Editing a nanobody against the toxin RelE

The target is RelE, the toxin of an addiction module from Candidatus Woesearchaeota; the sequence used may be one domain of the protein. The site spans its N-terminal segment, a helical stretch with the loop that follows, and several strand residues.

Target sequence: MVYFTDIQPTEHYLKEHEKDVTWDKVVEIIFTTKDPRKKGNRFEIEKHGYYVLFEIKNKVLYVINAKKL

Starting nanobody: QVQLQESGGGLVQAGGSLRLSCTVSGRTSGVLGSGWFRQAAGKGREFVAAMSPGSGNTYHTDSVKGRFTISKDSAKNTMYLQMNSLKPEDTAVYYCAHQRGFFTGSGATFLVNWGQGTQVTVSS

Every structure and binding outcome here is a computational estimate, and none has been measured. Numbering runs sequentially along each chain, without an antibody scheme. Edits are always in the binder, whose variable loops are CDR1, CDR2 and CDR3. Each design is compared with the parent sequence, meaning the best one so far.

What does S29K+A97G+R100I do to the starting nanobody?

Result: Predicted binding is weaker. In the parent sequence, CDR1 residue S29 grazes target Y3, while in CDR3, A97 rests on target F31 and R100 packs and hydrogen-bonds with target Y3. The design has no reliable pose, but glycine offers less surface and isoleucine has no polar side chain, so either edit could cost contact.

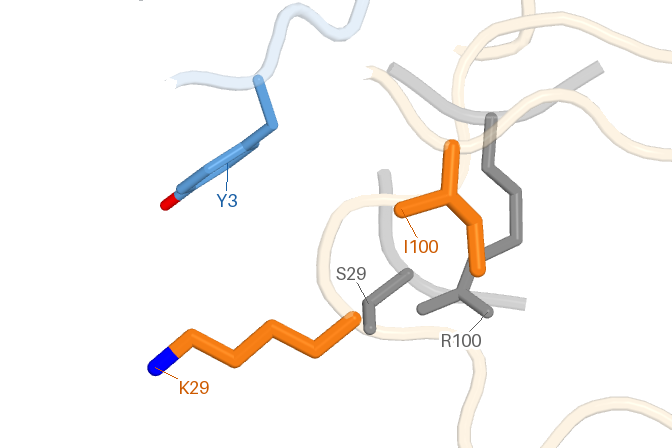
R100I and S29K near target Y3, with old side chains gray, new ones orange and target residues blue. Only one of the repeated predictions is pictured each time, with dashes for its possible hydrogen bonds; a bond that most other predictions lack is treated as absent in the text.

How does G30L+S55D+Y59K compare?

Result: It is inferior by the score. Binder G30 and S55 make only glancing contacts, but Y59 in CDR2 lies against target W23, D24 and V27 and hydrogen-bonds to W23. The new pose is uncertain. Losing that ring may matter, as may placing an aspartate near the like charge of target D6.

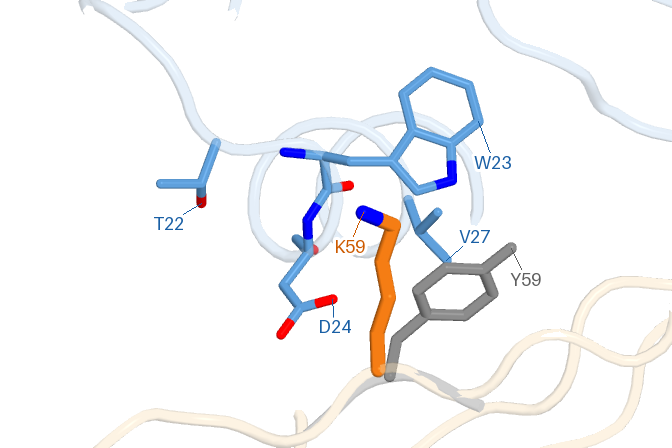
Y59K laid onto the parent pose, with target T22, W23, D24 and V27.

What happens with Y59I+F103L+F110Y?

Result: The edits are predicted to destabilize the complex. Three aromatic contacts change together, including CDR3 residue F110, which sits among target F4, I30, T33, K34, P36, F54 and L61. A hydroxyl might be awkward in these largely nonpolar surroundings, though without a dependable pose no edit can be singled out.

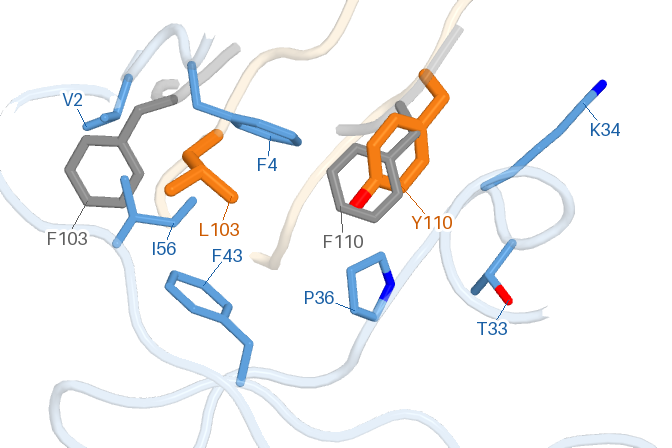
F110Y and F103L with target V2, F4, T33, K34, P36, F43 and I56.

What is the effect of G101D+G107L, both in CDR3?

Result: Predicted affinity is lower. Binder G101 makes a backbone hydrogen bond with target F4, and G107 just brushes target F43. The design is not placed with confidence, but replacing glycines adds bulk and restricts the backbone, which may disturb this loop.

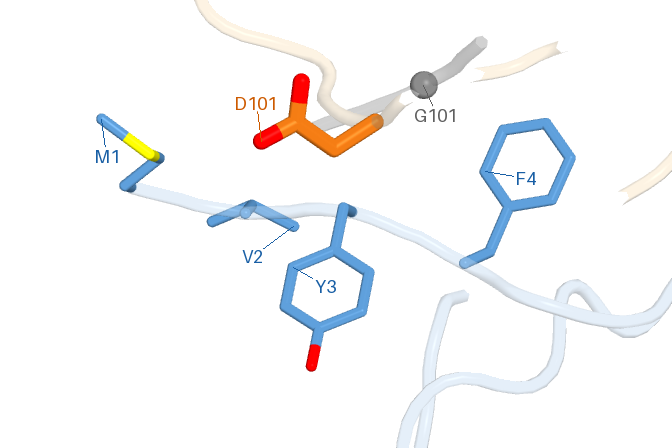
G101D with target M1, V2, Y3 and F4.

How does G101Y+F102K fare?

Result: The pair is computed to be unfavorable. It puts a large ring where the binder backbone meets target F4 and removes the ring that covers target M1 and Y3. Crowding and lost packing are both plausible, though the model settles on no clear pose.

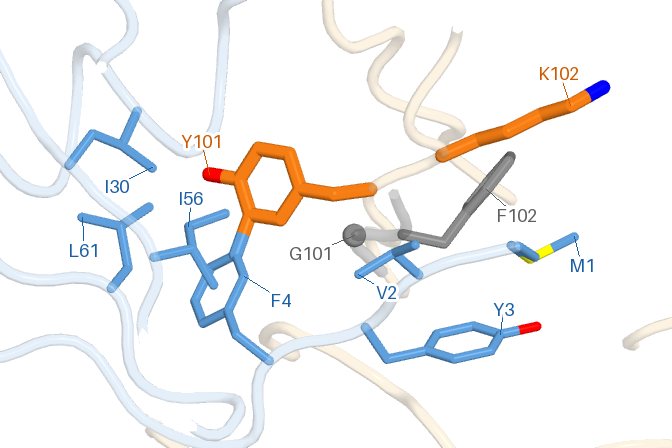
G101Y and F102K with target M1, V2, Y3, F4, I30, I56 and L61.

What follows from F103Y+A108P?

Result: Predicted binding is about the same, and the parent sequence stays. Both CDR3 positions originally pack against target F4 and F43. Tyrosine keeps a ring and proline remains compact, which might explain the tolerance, but the new contacts are uncertain.

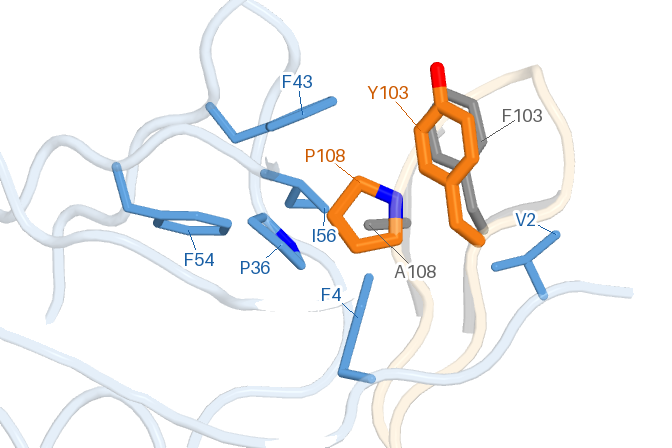
A108P and F103Y with target V2, F4, P36, F43, F54 and I56.

What does G35F+F102L+F110N change?

Result: Predicted affinity falls. Binder G35, which skims target F31, gains a ring, while the rings at binder positions 102 and 110 are removed. No trustworthy pose emerges, but a small polar asparagine seems a poor substitute for F110 in its hydrophobic pocket.

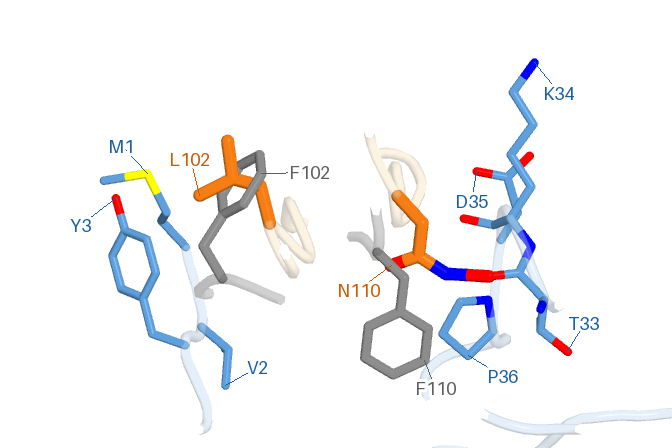
F110N and F102L with target M1, V2, Y3, T33, K34, D35 and P36.

How does V31T+S34T+R100P compare?

Result: It is predicted to destabilize the complex. The CDR1 edits are modest changes at marginal contacts. R100P removes the side chain that engages target Y3 and constrains the CDR3 backbone, making it a reasonable suspect, although the pose is too uncertain to confirm this.

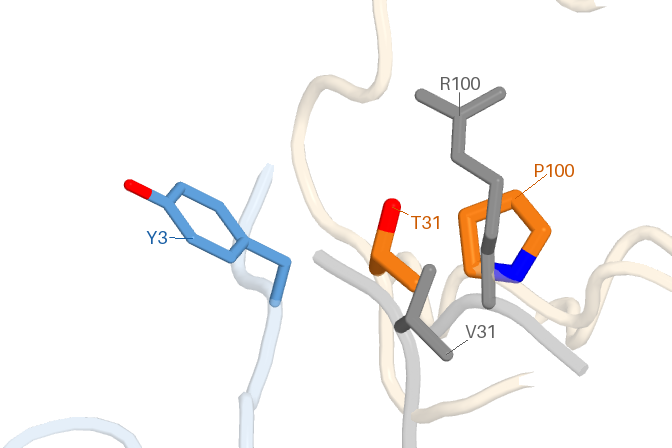
V31T and R100P near target Y3.

What about S106G+A108P?

Result: The design is roughly level by the score and is not carried forward. Binder S106 hardly reaches target K38, so it may have little to lose. Proline at binder position 108 again appears tolerated, and again there is no firm pose.

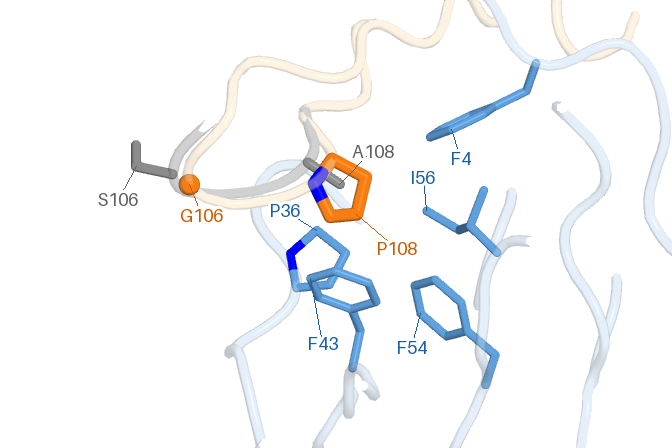
A108P and S106G with target F4, P36, F43, F54 and I56.

What is the effect of L32V+A108S?

Result: Predicted binding is weaker. CDR1 residue L32 packs against target F4 and I7, and binder A108 against target F4 and F43. Shortening one side chain and making the other polar could erode hydrophobic contact, though the new arrangement is unresolved.

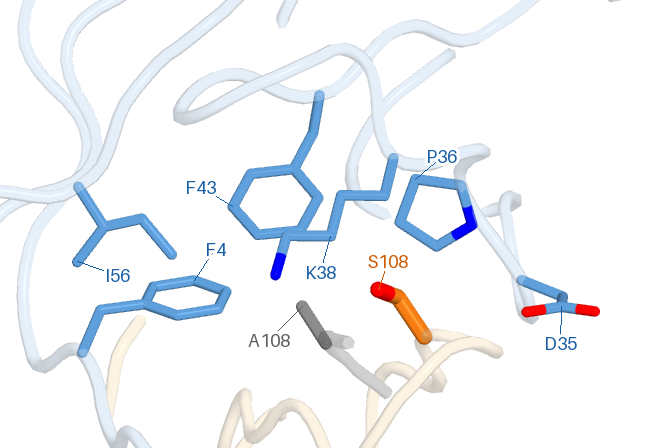
A108S with target F4, D35, P36, K38, F43 and I56.

How does G101R+F103N fare?

Result: It is computed to be unfavorable. The original binder residues make backbone hydrogen bonds with target F4 and V2, respectively, and F103 also packs against target F4 and F43. Charged and polar side chains may suit this aromatic patch poorly, but there is no reliable pose to check.

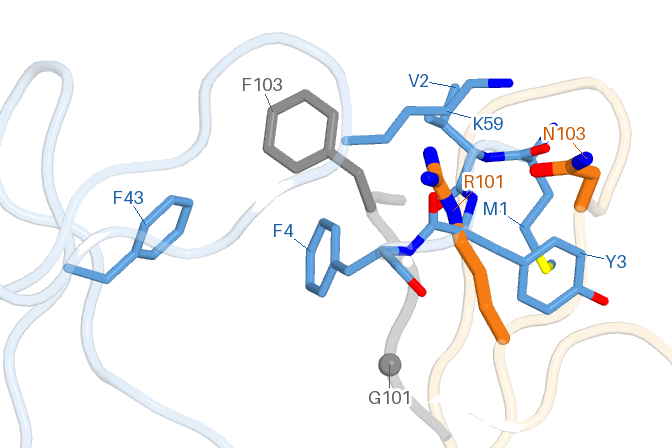
F103N and G101R laid onto the parent pose, with target M1, V2, Y3, F4, F43 and K59.

What happens with V31T+G33D+S52N?

Result: Predicted binding is much stronger, and this becomes the parent sequence. In CDR1, D33 packs on target F31, which glycine only grazed, while T31 remains peripheral. In CDR2, N52 keeps the hydrogen bond that serine made to target D6.

Nearby, binder L32 gains contact with target D6 and the backbone of binder H60 bonds to target D24, although binder Y59 loses its bond to target W23. Filling space beside target F31 may help, but the edits are not tested separately.

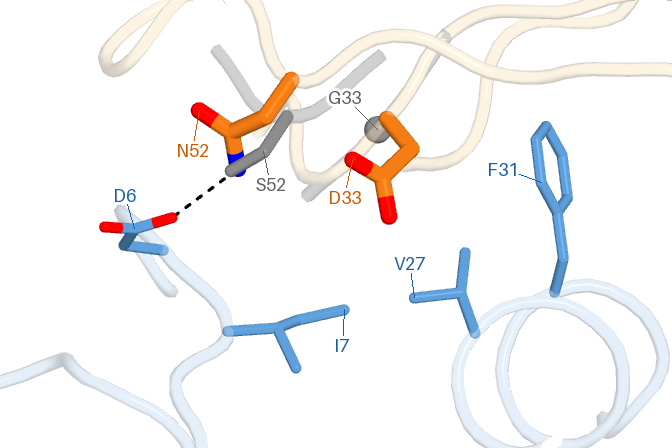
S52N and G33D with target D6, I7, V27 and F31.

What does D33L+F103L do to this parent sequence?

Result: The pair is predicted to stabilize the complex, and both edits are kept. Binder L33 touches target V27 as well as F31, and leucine plausibly suits these nonpolar neighbors better than aspartate. Binder L103 preserves packing with target F4, F43 and I56, though its backbone bond to target V2 is absent in this model. Elsewhere, binder N52 gains a bond to the backbone of target T5. F103L also appeared in an unfavorable design, so its own contribution is unclear.

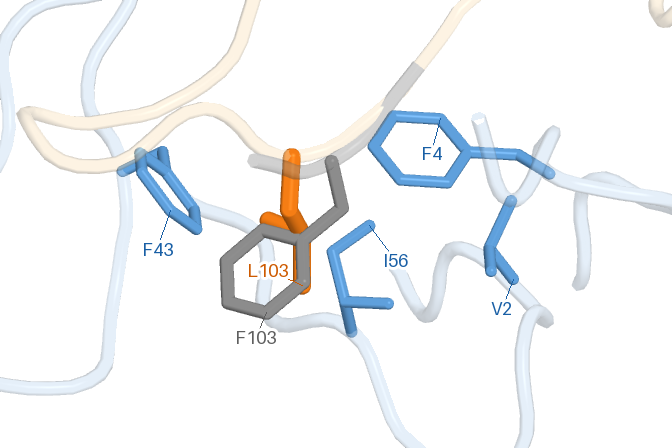
F103L with target V2, F4, F43 and I56.

How does G30F+Y59D+G101A compare?

Result: Predicted affinity is far lower. Binder F30 gains packing on target Y3, and A101 packs on target F4 while keeping its backbone bond. However, binder D59 gives up tyrosine's packing on target W23 and lies against target D24 and V27. The bond from binder H60 to target D24 also disappears. Repulsion between the two aspartates is a possible cause.

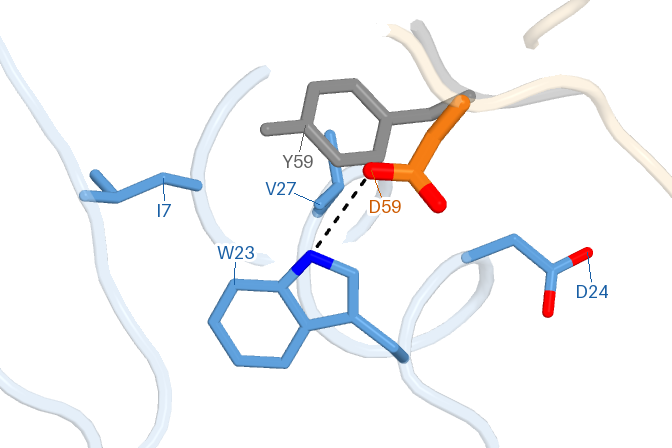
Y59D with target I7, W23, D24 and V27.

What follows from S34T+Y59D?

Result: The design is far inferior by the score and has no dependable pose. Binder S34 barely reaches target F31, whereas Y59 covers target W23 and V27. With Y59D common to two large drops, suspicion falls on that edit in this parent sequence.

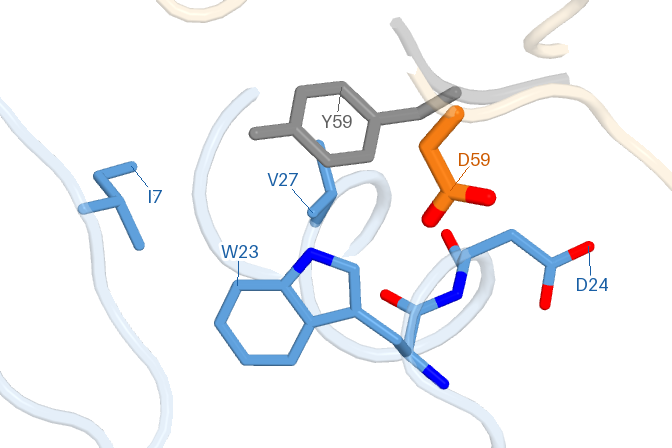
Y59D among target I7, W23, D24 and V27.

What is the effect of G30F+S34T+G101A?

Result: Predicted binding is essentially unchanged, so the parent sequence stays. Binder F30 packs on target Y3 and T5, A101 packs on target F4, and T34 remains marginal. Added contact does not guarantee a gain. Because these edits are tolerated together, Y59D is the likeliest cause of the previous two losses.

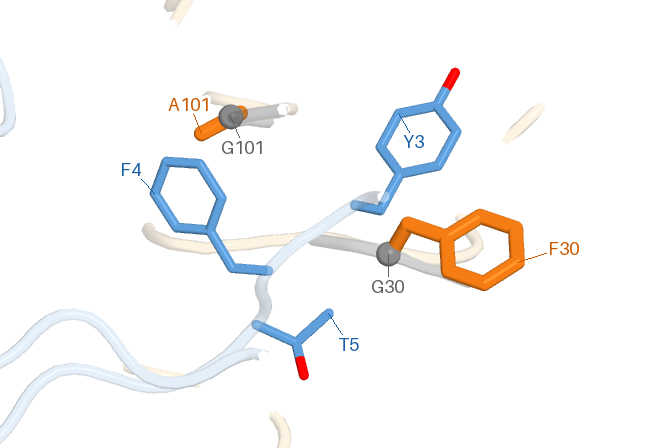
G101A and G30F with target Y3, F4 and T5.

What happens with P53A+Y59D+A108L?

Result: Predicted affinity is higher, and all three edits are carried forward. Binder A108 had been touching only target F43; leucine reaches target F4, P36, F43, F54 and I56, apparently filling a hydrophobic hollow. In CDR2, A53 makes a backbone hydrogen bond with target T5, where proline, which lacks a backbone NH, had no steady contact.

Binder D59 now hydrogen-bonds to target W23 and packs on V27, without the contact with target D24 seen earlier. Binder N52 shifts its bond from the backbone of target T5 to that of I7. This rearrangement may accommodate the aspartate, or the other edits may simply outweigh its cost.

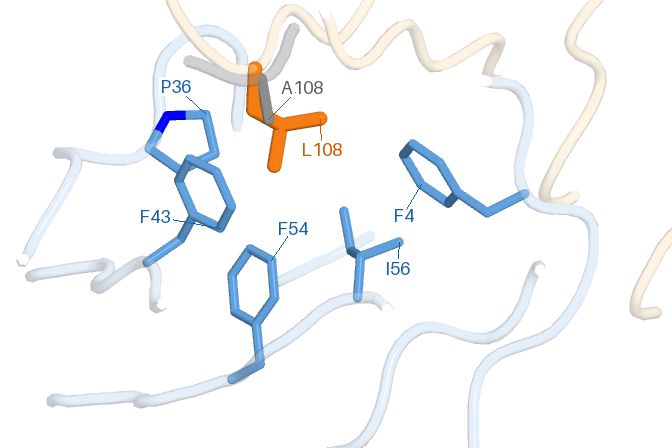
A108L with target F4, P36, F43, F54 and I56.

How does A53V+F110W fare?

Result: Predicted binding is much weaker. Binder V53 loses the backbone bond to target T5. Binder W110 reaches target I30 and L61 but loses contact with T33 and the backbone bond to K34. Bonds from binder S55 to target D6 and binder T61 to target D24 also go. Either larger side chain may displace its loop.

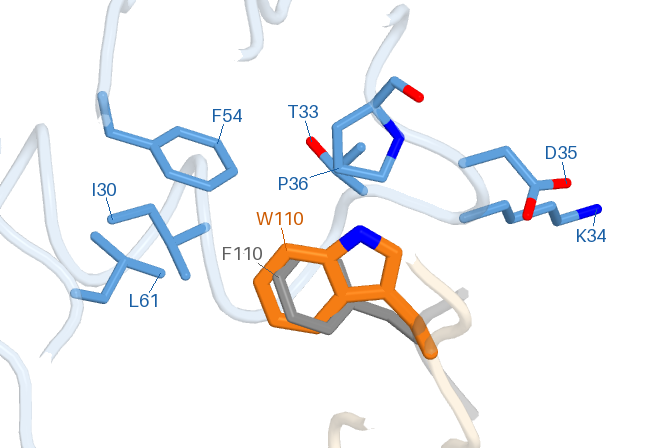
F110W with target I30, T33, K34, D35, P36, F54 and L61.

The best design overall carries V31T+G33L+S52N+P53A+Y59D+F103L+A108L. Its modelled interface is confident, and its predicted binding is much stronger than that of the starting nanobody.

Final sequence: QVQLQESGGGLVQAGGSLRLSCTVSGRTSGTLLSGWFRQAAGKGREFVAAMNAGSGNTDHTDSVKGRFTISKDSAKNTMYLQMNSLKPEDTAVYYCAHQRGFLTGSGLTFLVNWGQGTQVTVSS

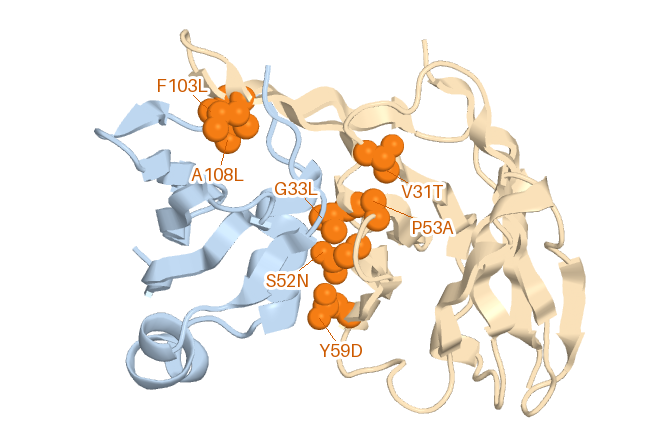
The final complex, with the target pale blue, the binder pale orange and side chains that differ from the start as orange spheres.

The predictions favor a binder that covers two hydrophobic areas. Target F4, P36, F43, F54 and I56 take CDR3 side chains, with leucines at binder positions 103 and 108 and phenylalanine at 110. Target F31 is enclosed by binder L33, F37, A50, A97 and Q99. Alongside these, binder L32 lies over target F4 through I7, and binder F102 covers target M1 and Y3.

They also favor hydrogen bonds along the target's exposed backbone. Binder N52, A53, G54 and S55 engage target T5 through I7, while the backbone of binder F110 bonds to target K34. Small residues, glycine or alanine at binder position 101 and alanine at 53, appear to suit such close approaches.

The predictions argue against bulky or charged residues at binder position 101, serine at 108, asparagine at 103, and replacing R100 or F110, although each was tested only alongside other edits. An aspartate at binder position 59, near target D24, calls for caution: it appears in a favorable design only with P53A+A108L, where it is modelled bonding to target W23.